# A nanobody against a clostridial acetyltransferase

The surface this nanobody covers is a helix and a neighboring loop on a GCN5-related N-acetyltransferase from Clostridium, where hydrophobic side chains lie among charged ones.

Target sequence: MEIKLFEQKYRDDMIFMILEAKDALGRIPRLNNDLLDIIANYFSTGNMFWIAIDDENRVIGTIGTKIISENEMWLKRLFVKSTIKRQGIGKKLYNKSEEFAKHKGIDTIYTKFSSGYVEAQRFYPAMGFKEIAPYEMVKHL

Starting nanobody: QVQLVETGGGLVQPGGSLRLSCTASGFISSYNYVTWYRQAPGKQRELVAVIFLARGSTNYTDSVRGRFTISRDNTKNMVYLQMNSLKPEDTAVYYCNVEGSDSWGQGTQVTVSS

Numbering runs sequentially along each chain and follows no antibody scheme. Initially, the binder's framework Leu47 lies against target Phe16, Leu19, Glu20 and Asp23. Its CDR2 loop meets the helix around Asp12, while CDR1 reaches Leu19, Leu31 and Leu36.

All structures and binding outcomes here are computed, not measured. Every change is in the binder, and each mutant is built from and compared with the reference, the best design so far.

## 1. R55S/G100E

What happens when CDR2's Arg55 becomes serine and CDR3's Gly100 becomes glutamate?

Result: Computed binding stays about level, and the starting design remains the reference. Ser55 replaces a salt bridge to target Asp12 with a hydrogen bond to the same residue. Glu100, like the glycine before it, only brushes the target near Arg30. The changes may each matter little, or they may cancel.

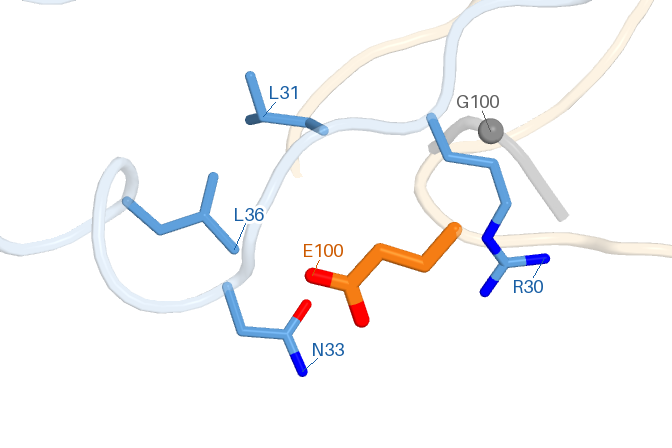
G100E near target Arg30, Leu31, Asn33 and Leu36, with the old binder laid onto the new pose, the old side chain gray, the new one orange and target residues blue. The close-ups each come from a single predicted structure, whose polar contacts are dashed; some don't hold up in repeat predictions, and the text doesn't count them.

## 2. E99D/G100E

How does the binder respond to a shorter acid at CDR3 position 99 together with glutamate at 100?

Result: Computed binding goes down sharply, and both changes are dropped. Glu99 and Gly100 only graze the target loop around Arg30, and the mutant has no reliable placement. Adjacent acids might disturb CDR3 in this setting, but the contacts offer no explanation.

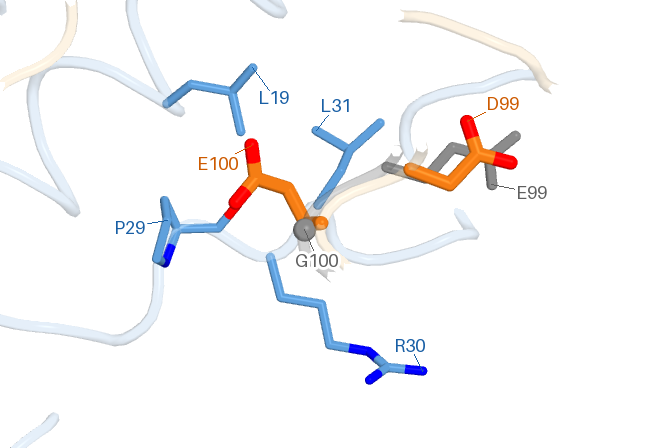
E99D/G100E laid onto the reference pose, near target Leu19, Pro29, Arg30 and Leu31.

## 3. T58S

What does removing a methyl group from CDR2's Thr58 do?

Result: Computed binding goes down, so threonine stays. Thr58 has no consistent target contact, yet the serine mutant cannot be placed with confidence. Threonine's branched side chain favors extended backbone, so it may support neighbors that do touch the target.

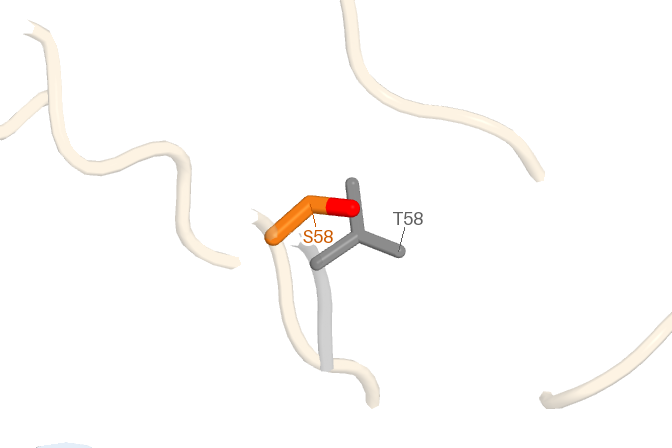
T58S, with no target residue close enough to be drawn.

## 4. N32Q/T35F/R55Y

What follows from enlarging Asn32 and Thr35 in CDR1 while putting tyrosine at CDR2 position 55?

Result: There is a large drop in computed binding, and the reference stands. In the reference, Asn32 rests against target Leu36, Thr35 skims Leu19, and Arg55 pairs with Asp12. The mutant's pose is uncertain. Crowding or the lost charge could contribute, but no change can be singled out.

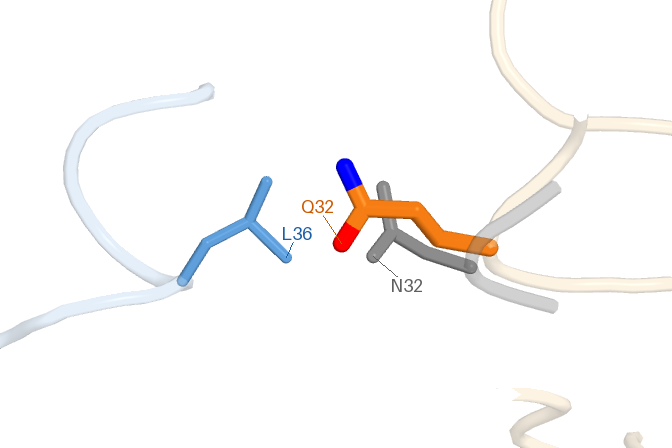
N32Q beside target Leu36.

## 5. R55S/S57A

How does CDR2 fare with serine at 55 and alanine at 57?

Result: Computed binding goes up, and this mutant becomes the reference. Ser55 hydrogen-bonds to target Asp12 in place of arginine's salt bridge, while Ala57 gives up its predecessor's hydrogen bond and only grazes that acid. Elsewhere, binder Asn32 gains a hydrogen bond to target Arg11, Tyr33 reaches Ile15, and Trp104 meets Pro29. Smaller side chains may let the binder settle differently, though the credit belongs to the pair.

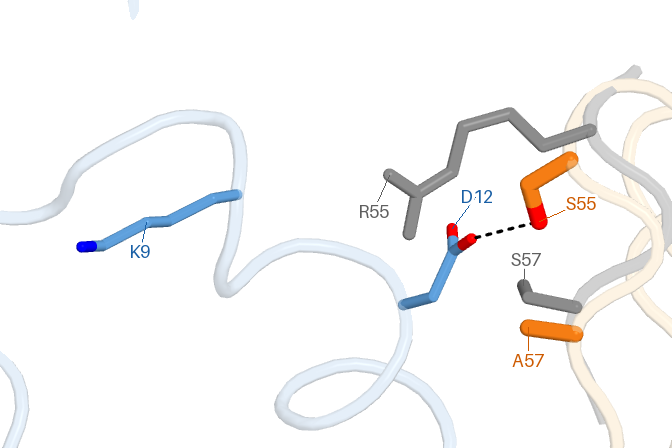
R55S/S57A near target Lys9 and Asp12.

## 6. V34M/G100E

What is the effect of methionine at CDR1 position 34 combined with glutamate at 100?

Result: Computed binding goes down steeply, and neither change is kept. Val34 makes no lasting target contact, and Gly100 lightly touches target Pro29 and Arg30. With no dependable pose for the mutant, the loss cannot be traced to either position.

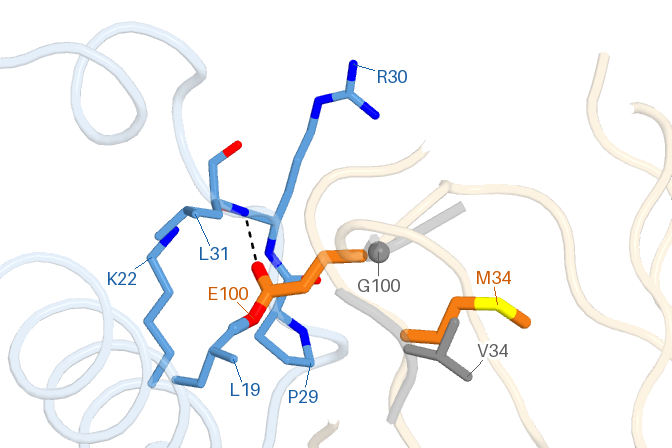
V34M/G100E, with target Leu19, Lys22, Pro29, Arg30 and Leu31.

## 7. G100E

What does glutamate at 100 do as the only change?

Result: Again computed binding goes far down, leaving the reference unchanged. Glycine's faint contact with target Pro29 and Arg30 gives way to an uncertain pose. CDR3 may need glycine's flexibility in this sequence context. G100E is enough to cause a large loss, so the previous mutant says little about Met34.

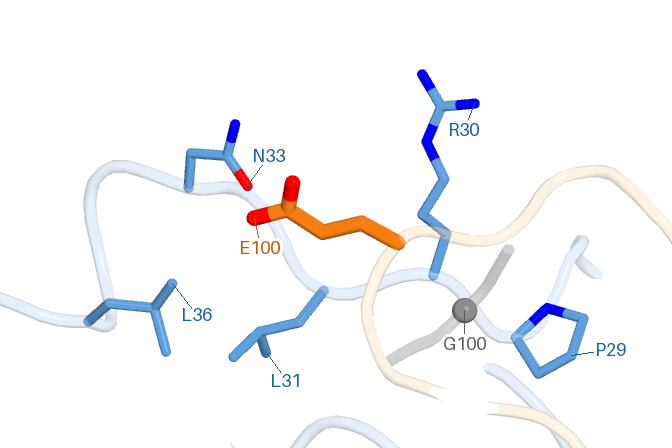
G100E near target Pro29, Arg30, Leu31, Asn33 and Leu36.

## 8. S30N/G100E/S101R

What if Glu100 comes with arginine at 101 and asparagine at CDR1 position 30?

Result: Computed binding goes up, and all three changes enter the reference. Glu100 now lies against target Ile28, although binder Trp104 loses its contact with Pro29. Position 30 has no persistent target contact before or after. Arg101 sits near target Arg30, a normally unfavorable meeting of like charges that Ser101 avoids.

Since G100E alone lowers computed binding on the same reference, one or both companions must alter its effect. Arg101 might balance CDR3's acids, but its role is not separated from that of Asn30.

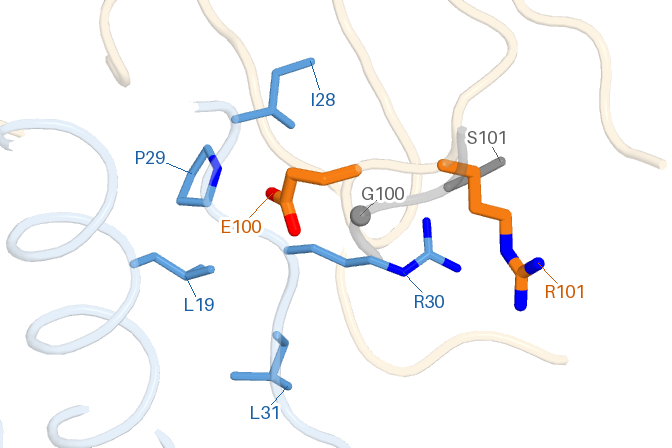
G100E/S101R, with target Leu19, Ile28, Pro29, Arg30 and Leu31.

## 9. E99D

What comes of shortening Glu99 to aspartate in this CDR3?

Result: Up goes computed binding, and Asp99 is carried forward. Where Glu99 only brushes target Arg30, Asp99 sits against Leu31. Binder Glu100 gains a salt bridge to target Lys22, and both it and Val50 now touch Leu19, while binder Asp102 loses a salt bridge to Arg30.

The shorter acid appears to let CDR3 fit between helix and loop. The same Asp99 and Glu100 fare badly in mutant 2, so their value evidently depends on the surrounding sequence.

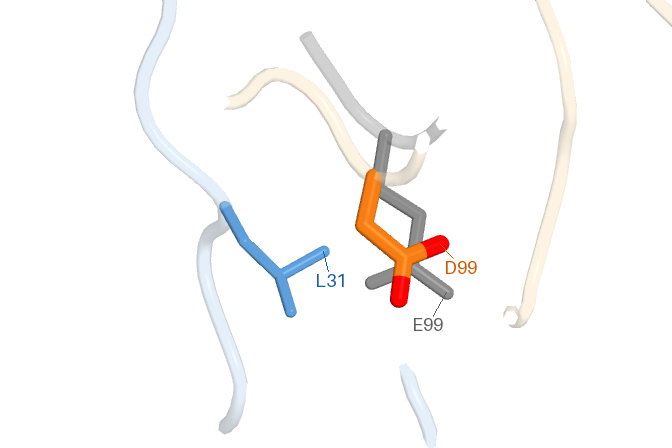
E99D beside target Leu31.

## 10. V50N/D99E/E100L

How does the design handle a polar residue at CDR2 position 50, glutamate back at 99 and leucine at 100?

Result: Computed binding goes down heavily, and the reference is retained. The mutant has no trustworthy pose. Asparagine is probably a poorer partner than valine for target Phe16 and Leu19, Glu99 reverses the preceding gain, and leucine cannot form a salt bridge with Lys22. Any of these could contribute.

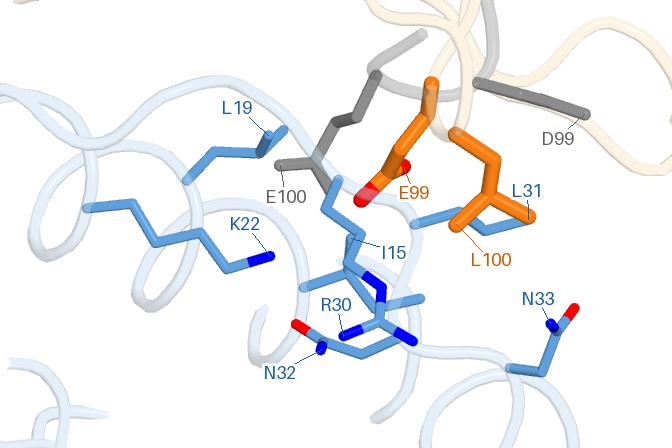
D99E/E100L laid onto the reference pose, with target residues including Leu19, Lys22, Arg30 and Leu31.

## 11. F52H

What happens when histidine replaces CDR2's Phe52?

Result: A steep fall in computed binding follows, so phenylalanine stays. Phe52 lies against target Asp12 and Ile15, whereas the mutant finds no convincing placement. Histidine could in principle bond to the aspartate, but its smaller, more polar ring probably covers Ile15 less well.

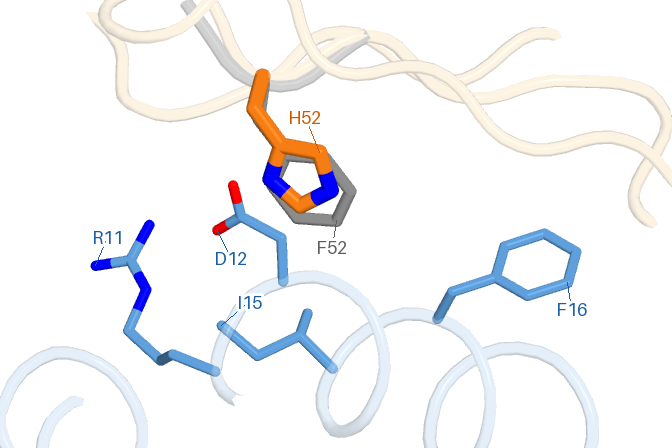
F52H laid onto the reference pose, near target Arg11, Asp12, Ile15 and Phe16.

## 12. N32Y/Y33S/E100D

What is the effect of moving CDR1's tyrosine from 33 to 32, leaving serine behind, and shortening Glu100?

Result: Computed binding goes down a long way, and the changes are discarded. No pose is reliable. Tyr32 adds bulk where asparagine meets target Leu36, Ser33 lacks the ring that covers Ile15, Leu19 and Leu31, and Asp100 may fall short of Lys22. Their separate shares are unknown.

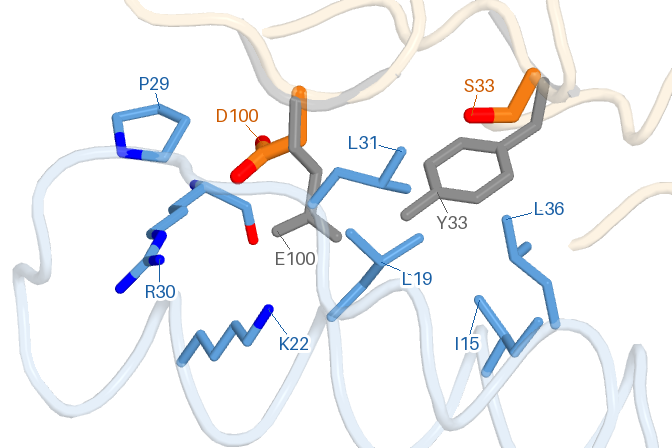
Y33S/E100D laid onto the reference pose, with target residues including Ile15, Leu19, Lys22 and Leu31.

## 13. Y33F

What does removing only the hydroxyl of CDR1's Tyr33 do?

Result: Computed binding goes down, and tyrosine is kept. Phe33 touches the same target residues, Ile15, Leu19 and Leu31, so the contacts do not explain the loss. The hydroxyl may help position the ring or improve its fit.

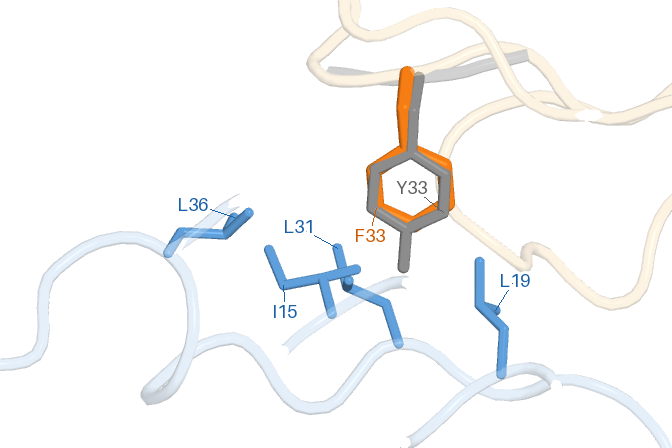
Y33F among target Ile15, Leu19, Leu31 and Leu36.

## 14. Y33V

How does a small, branched hydrophobic residue perform at position 33?

Result: Computed binding goes down greatly, and Tyr33 remains. Valine loses target Ile15 and Leu19 and only skims Leu31. Binder Glu100 picks up Leu31 but loses its salt bridge to Lys22, and Val50 parts from Leu19. Alongside Y33F, this suggests that the ring's reach matters most, with the hydroxyl adding something further.

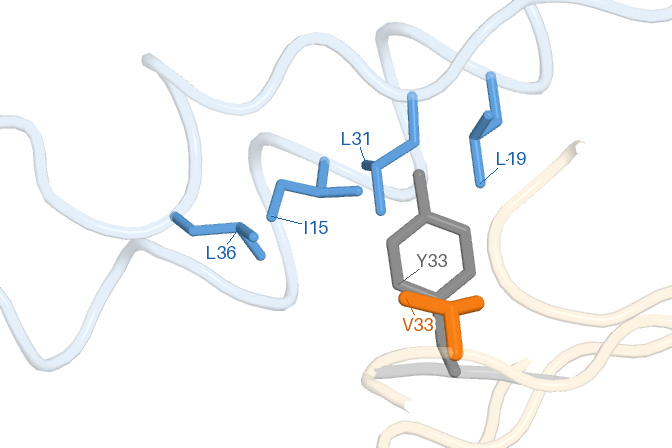
Y33V near target Ile15, Leu19, Leu31 and Leu36.

## 15. E100G

What happens when CDR3 position 100 returns to glycine?

Result: Computed binding goes down markedly, so glutamate stays. Glu100 touches target Leu19, Pro29 and Arg30, forms a salt bridge with Lys22, and makes a backbone-to-backbone hydrogen bond with Arg30. Glycine keeps only a glancing contact with Pro29 and Arg30. Binder Val50 also loses Leu19, and Trp104 loses Pro29. Glutamate, harmful in mutant 7, now seems to anchor CDR3.

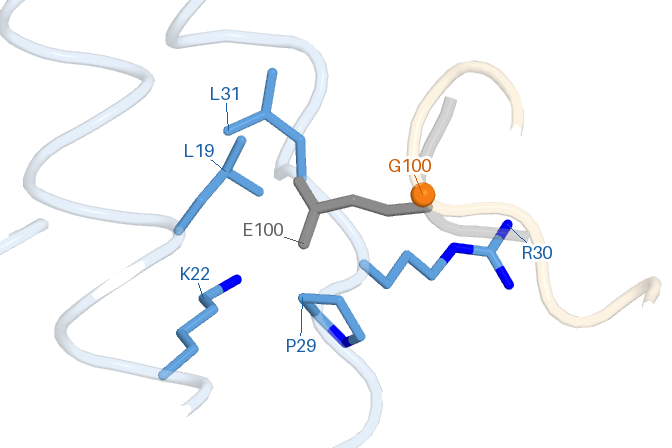
E100G, with target Leu19, Lys22, Pro29, Arg30 and Leu31.

## What this target wants from a binder

The best design is mutant 9, carrying S30N/R55S/S57A/E99D/G100E/S101R. Its computed binding is far above the starting design's, and its interface is predicted with confidence.

Final nanobody: QVQLVETGGGLVQPGGSLRLSCTASGFISNYNYVTWYRQAPGKQRELVAVIFLASGATNYTDSVRGRFTISRDNTKNMVYLQMNSLKPEDTAVYYCNVDERDSWGQGTQVTVSS

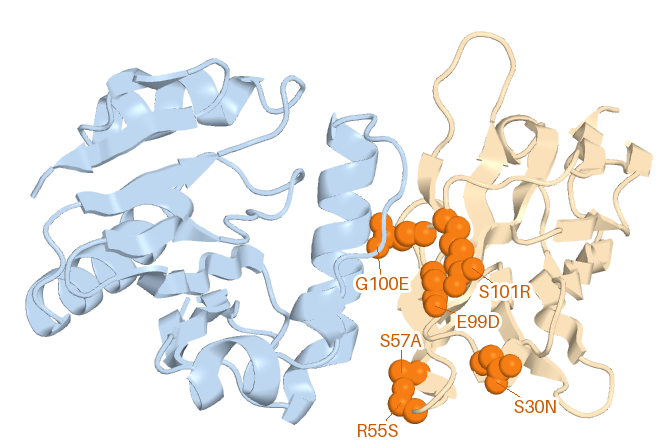
The final complex, with the target pale blue, the binder pale orange and side chains that differ from the start as orange spheres.

The predictions favor hydrophobic cover for target Ile15, Phe16, Leu19 and Leu31, with tyrosine at binder position 33 and phenylalanine at 52. Val50 and framework Leu47 complete that cover, and Leu47 adds a backbone hydrogen bond to target Asp23, though neither is tested alone. Beside target Asp12, they favor the small pair Ser55 and Ala57.

In CDR3, they favor a short acid at 99 against target Leu31 and glutamate at 100, long enough to meet Leu19 and pair with Lys22. Binder Asp102 and Trp104 rest against the target loop at Ile28 and Pro29. The preference for Asp99 and Glu100 appears only with Asn30 and Arg101 present, so these residues are best carried together.

The predictions argue against shrinking Tyr33, putting histidine at 52, removing Glu100 from the finished loop, or assuming that a residue such as Thr58 is free to change because it makes no steady contact.